A binder for this site on a bacterial DUF4160 domain-containing protein faced a mixed chemical problem. A helix displayed leucines and an isoleucine among charged arginine and glutamate side chains, while a neighbouring loop offered more leucines, an aspartate and exposed backbone. Covering the oily groups meant also accommodating the polar ones around them.

Target sequence: MPEVCSFYGIKIVFYYRDHLPPHFHAIYGDDEATILIDDLALDDGWLPRRALRLVLEWAAIHQPELAQVWELARAQEPLGRIDPLE

Starting nanobody (VHH): DVQLVESGGGLVQAGGSLRLSCAASGFTDDYVVSYWGRQAPGKGREWVSAIIYSGSSTAYASSVKGRFTISRDNAKNTLYLQMNNLKPEDTALYYCARAGVIDTSRGLISLTHWGQGTQVTVSS

Backbone model:
Amino acid sequence: MPEVCSFYGIKIVFYYRDHLPPHFHAIYGDDEATILIDDLALDDGWLPRRALRLVLEWAAIHQPELAQVWELARAQEPLGRIDPLE
Amino acid sequence: DVQLVESGGGLVQAGGSLRLSCAASGFTDDYVVSYWGRQAPGKGREWVSAIIYSGSSTAYASSVKGRFTISRDNAKNTLYLQMNNLKPEDTALYYCARAGVIDTSRGLISLTHWGQGTQVTVSS
Repeated sequence: MPEVCSFYGIKIVFYYRDHLPPHFHAIYGDDEATILIDDLALDDGWLPRRALRLVLEWAAIHQPELAQVWELARAQEPLGRIDPLE
Repeated sequence: DVQLVESGGGLVQAGGSLRLSCAASGFTDDYVVSYWGRQAPGKGREWVSAIIYSGSSTAYASSVKGRFTISRDNAKNTLYLQMNNLKPEDTALYYCARAGVIDTSRGLISLTHWGQGTQVTVSS
């Protein structure tokens, strides 16, 4: 389960060959949420409000990179890293 | 009850400039990010630029960096996109969007709202 980024205690993770629609996983402590890449919307799971807001801020800046990583993960290729939220 | 209305599009010659506006109404306190996207005929949606409400940080797609500037006026609840040195490949329907987080009786959810878009056509 590759981690492509982390910031403020939040880990951003992709699963290889995951199901459509395009999404990523955000993990904060014991909480985990699935975020839709195209909509920037919570799909499944839960995060505390502050963590979810930080994830959405980060994802909006890096949306093209998230879309690229999704395609790499679907193809089972190396994902690389994305810069963290500053 | 959330509404985003774009304006400022039109026909312009290559090298010209346009300024797009996106007026918002509704739950503004839940906004985290505002952004512009575009869609040209026969192509998928392309992310263009974003501004983070909390930090005033901005980001741009490489195709527009240096030519486009995103800004906002929080008092007017309006997002802007200043487009300079326009090229024919910038021709598209431009739309604004806002992503936010709201509390519901069933928990916390994220929401993205899109406007209807405003057409920009750049002639060569």

Every structure and outcome here was predicted, and none came from a binding measurement. Residues are numbered sequentially along each chain, without an antibody scheme, and belong to the binder unless marked as the target's. Each round edited the parent, the best design up to that point.

## Round 1: V101I

V101I, in CDR3, greatly improved predicted binding. Valine had rested against L52 and R53 of the target helix, and isoleucine kept both while reaching target L56. One extra carbon probably filled the space between the leucines more completely. Elsewhere, S110 gained a hydrogen bond to the backbone of target L40, and S54 lost one to target E57. This variant became the parent.

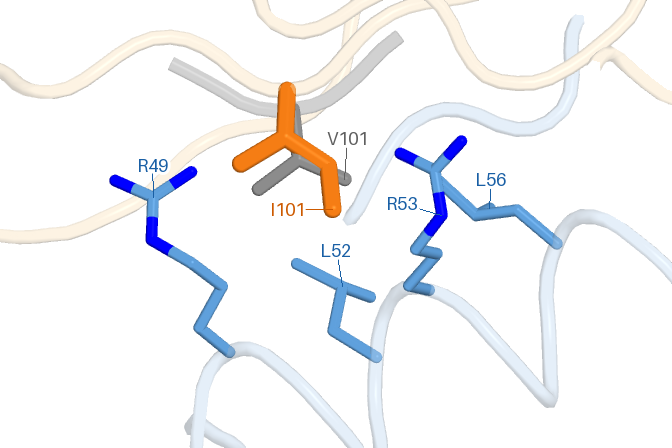
V101I with target R49, L52, R53 and L56; close-ups show the old side chain in gray, the new in orange and target residues in blue. In every panel, a dashed line is a polar contact in that particular model; some don't hold up in repeat predictions, and the text doesn't count them.

## Round 2: A59V+D103N

With A59V+D103N, predicted binding was sharply reduced. Position 59 in CDR2 touched target I61 either way, but neutral asparagine in CDR3 gave up the salt bridge from D103 to target R49. D30 and Y31 also lost polar contacts with target R53. Lost charge pairing seemed the likelier cause, although the edits were not separated.

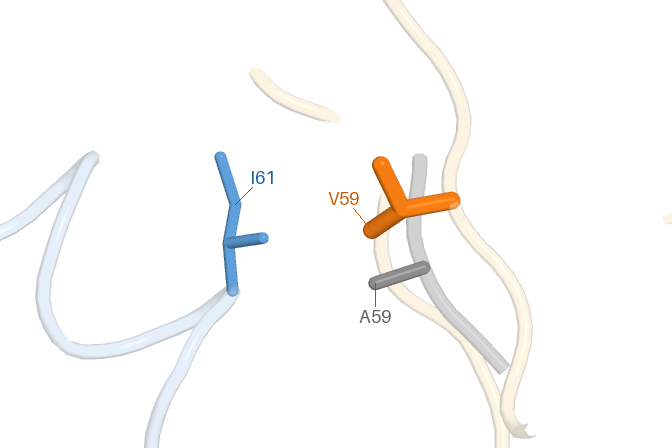
A59V beside target I61.

## Round 3: Y31E+V33A

The CDR1 pair Y31E+V33A improved predicted binding by a large margin and was carried forward. Position 31 kept its backbone hydrogen bond to target R53, the smaller A33 drew back from target A60, and L108 gained contact with target L52. These changes did not readily explain the gain. An added acid may have suited the nearby target arginines, or alanine may have let the loop settle.

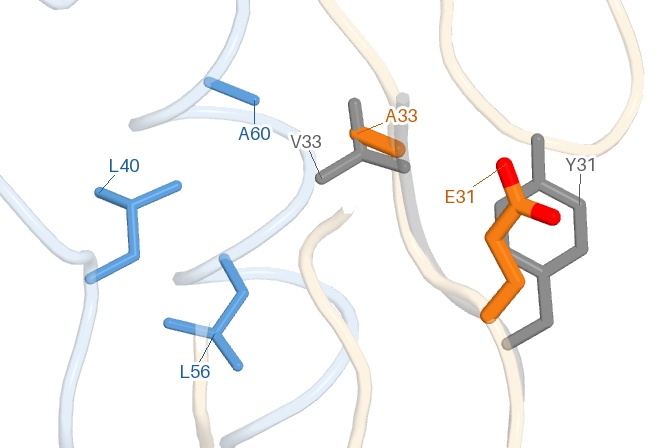
Y31E and V33A with target L40, L56 and A60.

## Round 4: I52N+S110Y

I52N+S110Y strongly reduced predicted binding. In CDR2, N52 kept the isoleucine's contact with target E57, added a hydrogen bond to it and touched target I61. In CDR3, tyrosine lay against target L40 but surrendered serine's hydrogen bonds to the backbone of target L40 and L42. T112 lost its bond to the target D39 backbone too, suggesting that the ring had displaced this stretch from the target loop.

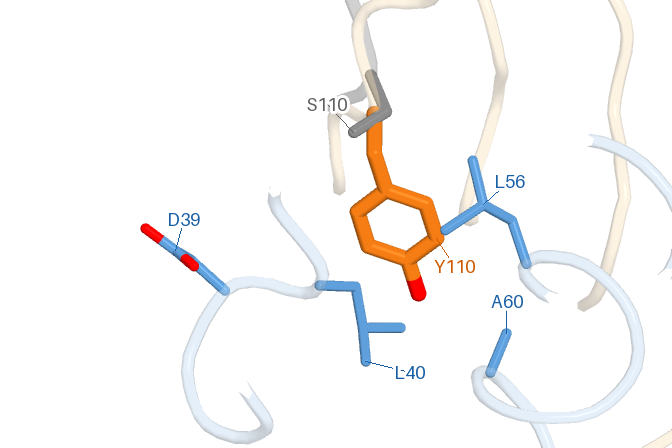
S110Y with target D39, L40, L56 and A60, the old binder laid onto the new pose.

## Round 5: D103Q+T112K

Predicted binding was reduced by D103Q+T112K, both in CDR3. Glutamine only grazed target R49, where aspartate had formed a salt bridge. K112 still leaned on target D39, but its hydrogen bond moved from that residue's backbone to that of target D38. As in round 2, removing the charge at 103 was a plausible cost.

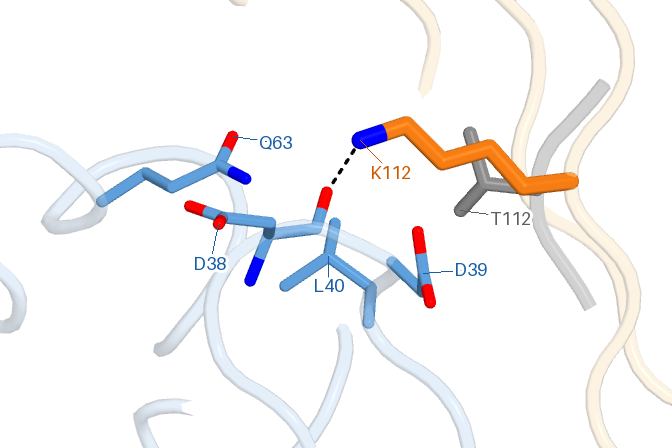
T112K near target D38, D39, L40 and Q63.

## Round 6: D30E+S110L

D30E+S110L left predicted binding much reduced. The longer acid in CDR1 switched its salt bridge from target R49 to target R53. L110 traded the serine's backbone hydrogen bonds for contact with target L40 and L56, and T112 no longer rested on target D39. The new nonpolar contacts may not have repaid those losses.

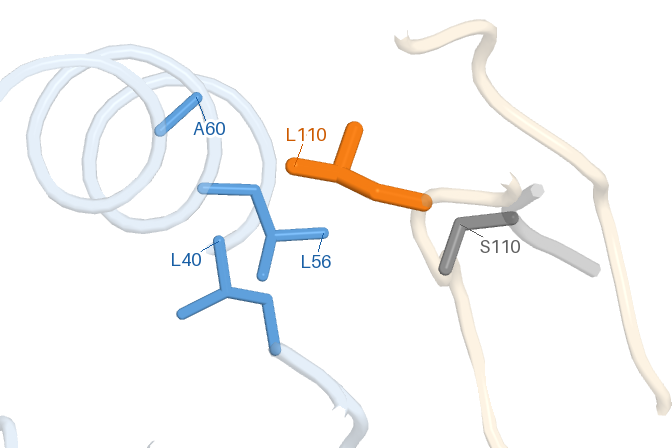
S110L with target L40, L56 and A60, the old binder superposed on the new pose.

## Round 7: D30W+S57V

After D30W+S57V, predicted binding was reduced. Valine in CDR2 sat more closely on target I61 than serine had. Tryptophan, however, found no lasting partner to replace the salt bridge from D30 to target R49, and E31 lost its backbone hydrogen bond to target R53. An acid seemed the better match for this basic patch.

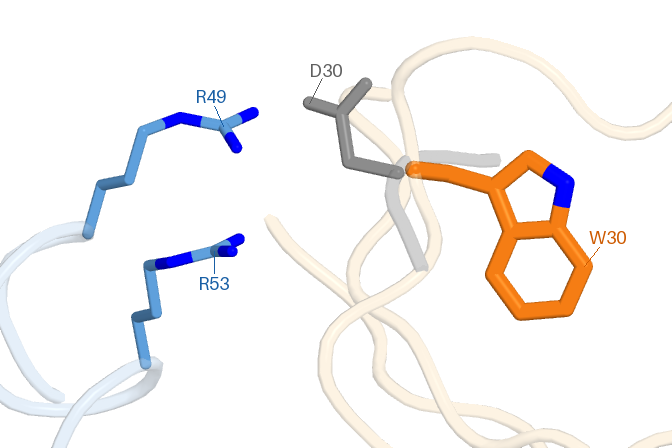
D30W with target R49 and R53.

## Round 8: Y35L+A50Q

Y35L+A50Q brought a large reduction in predicted binding. In the parent, Y35 of CDR1 had skimmed target D38 and Q63, and A50 of CDR2 had touched target I61. The variant could not be placed reliably on the target, so its contacts offered no explanation. A long polar glutamine may have fitted poorly where a methyl group had been.

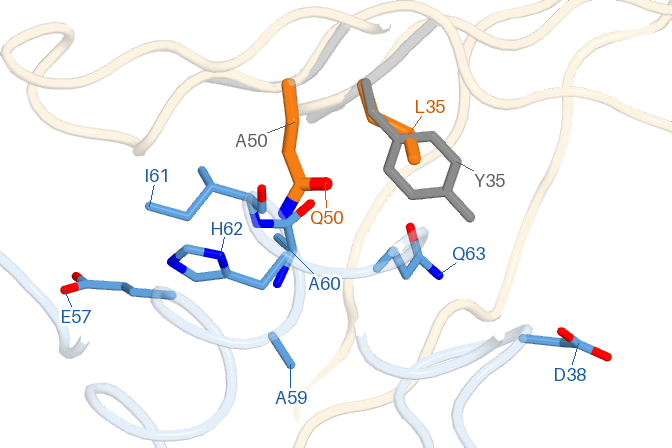
Y35L and A50Q with target D38, E57, A59, A60, I61, H62 and Q63, the variant laid onto the parent's pose.

## Round 9: S57W+D103W

Two tryptophans, S57W+D103W, greatly reduced predicted binding. W57 covered target I61 and L85, going well beyond serine's light touch, and W103 lay against target W46 and R49. Yet the salt bridge at 103 vanished, I101 left target R53 and L56, and T112 eased off target D39. The rings apparently gained surface at the expense of the existing fit.

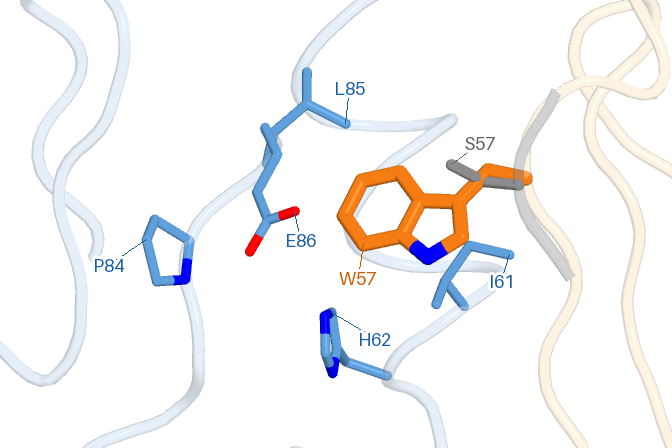
S57W among target I61, H62, P84, L85 and E86.

## Round 10: Y35Q+S110I

Predicted binding was essentially unchanged by Y35Q+S110I, and the parent stayed. Q35 replaced tyrosine's glancing contacts with a hydrogen bond to target Q63. I110 lost the serine's backbone bonds but nestled against target A41, L42, L52 and L56, while T112 loosened from target D39. Broader nonpolar contact than tyrosine or leucine had made at 110, or the new bond at 35, may have balanced the losses.

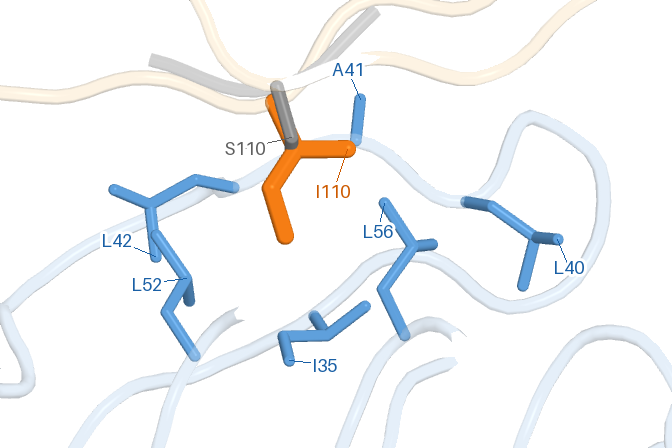
S110I with target I35, L40, A41, L42, L52 and L56.

## Round 11: A50G+R106G

A50G+R106G left predicted binding about the same and was not kept. Glycine at 50 retained little of alanine's contact with target I61, and position 106 in CDR3 had no stable target partner before or after. Neither original side chain appeared to contribute much.

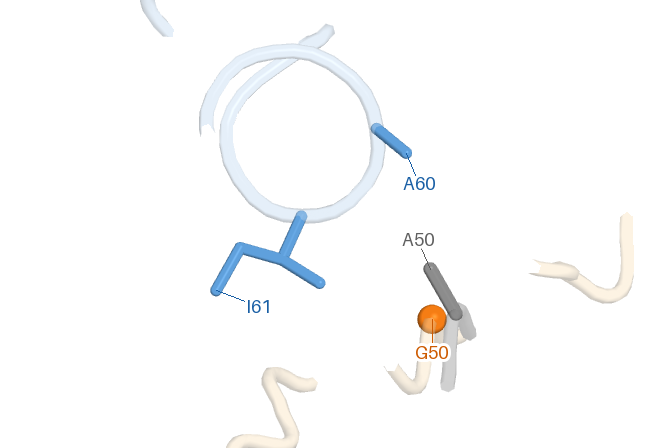
A50G beside target A60 and I61.

## Round 12: I52K+I101F

With I52K+I101F, predicted binding was heavily reduced. K52 added a salt bridge to target E57, which isoleucine had merely touched, and reached target I61. F101 met target R49 and R53 but abandoned target L52 and L56, and V32 lost target R53. The rigid ring probably suited the space between the leucines less well, although lysine may have carried its own cost.

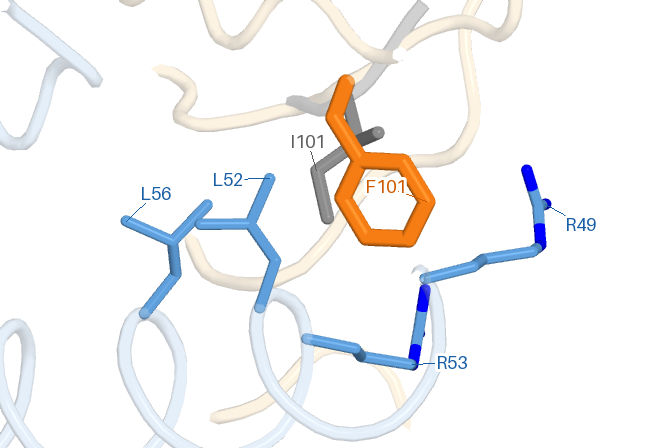
I101F with target R49, L52, R53 and L56.

## Round 13: I52W+L108E

I52W+L108E severely reduced predicted binding. I52 had lain against target E57, and L108 of CDR3 against target R49 and L52. No dependable model of the new complex emerged, leaving the cause uncertain. Excess bulk at 52 and a charge beside a target leucine were both possible penalties.

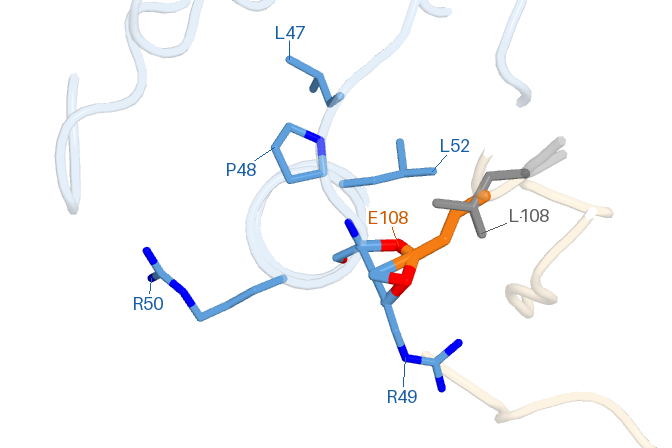
L108E with target L47, P48, R49, R50 and L52.

## Round 14: S57W+I101W

Predicted binding was greatly reduced with S57W+I101W. W57 made fuller contact with target I61, W101 kept all of isoleucine's partners and added target R49, and framework W114 reached target D38. However, D30 lost its salt bridge to target R49. The indole at 101 may have crowded that arginine; more contact evidently did not guarantee a better fit.

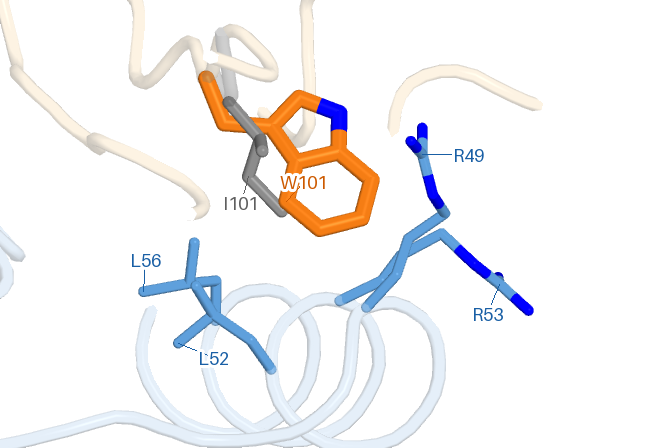
I101W against target R49, L52, R53 and L56.

## Round 15: A59V+A99W

A59V+A99W reduced predicted binding. Position 59 again stayed on target I61. In CDR3, where alanine had scarcely reached target L40, tryptophan contacted target L40, A60 and Q63 and hydrogen-bonded to the target D39 backbone. Meanwhile W47 lost target Q63, A50 lost target I61, and I101 exchanged target L56 for R49. There seemed to be room at 99, though perhaps too little for an indole.

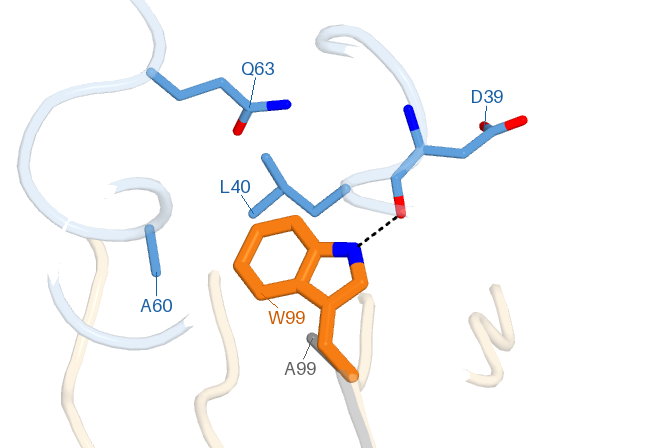
A99W with target D39, L40, A60 and Q63.

## Round 16: Y35F+A99L

Y35F+A99L improved predicted binding, and both edits were kept. Without tyrosine's hydroxyl, the ring at 35 went from brushing target D38 and Q63 to resting on target A60. L99 engaged target L40 more fully than alanine had and added target L56, while only A50's contact with target I61 was lost elsewhere. Together they probably extended the nonpolar core without crowding it, though neither was tested alone.

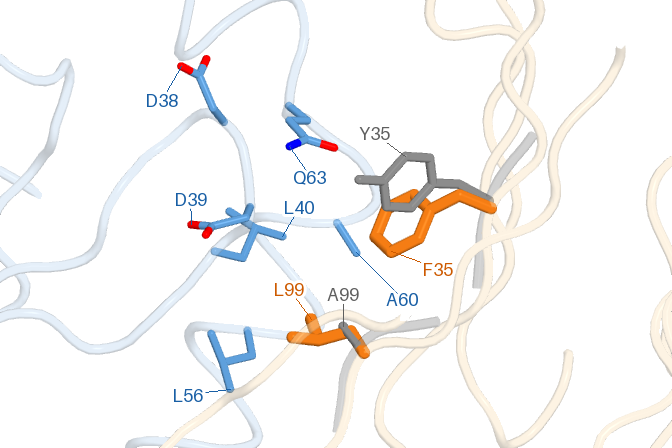
Y35F and A99L with target D38, D39, L40, L56, A60 and Q63.

## What the predictions favored

The best design came from round 16 and carried Y31E+V33A+Y35F+A99L+V101I. Its predicted binding was greatly improved over the start, and its interface was modelled with confidence.

Final sequence: DVQLVESGGGLVQAGGSLRLSCAASGFTDDEVASFWGRQAPGKGREWVSAIIYSGSSTAYASSVKGRFTISRDNAKNTLYLQMNNLKPEDTALYYCARLGIIDTSRGLISLTHWGQGTQVTVSS

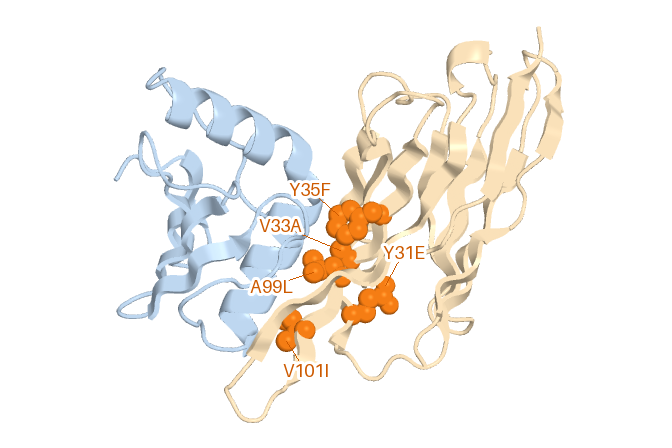
The whole final complex, with the target in pale blue, the binder in pale orange and side chains that differ from the start as orange spheres.

The predictions favored medium-sized aliphatic side chains over the target's L40, L52 and L56. Isoleucine at 101 had the clearest support, with leucines at 99 and 108 alongside it. Nonpolar cover continued along the helix, with F35 on target A60, I52 and A59 on target I61, and framework W47 on target Q63 and P64.

Around that core, the preferred designs paired aspartates at 30 and 103 with the target's arginines, D30 reaching R49 and R53 and D103 reaching R49. They also carried glutamate at 31 together with alanine at 33. Small hydroxyl-bearing residues at 110 and 112 hydrogen-bonded to the target loop's backbone, although isoleucine at 110 was tolerated alongside Y35Q.

The features to avoid were inferred from paired edits, so each remained tentative: a neutral residue at 103, aromatic bulk at 57, 99, 101 or 110, and replacement of I52. Overall, the predictions favored filling nonpolar gaps modestly while keeping the surrounding salt bridges intact.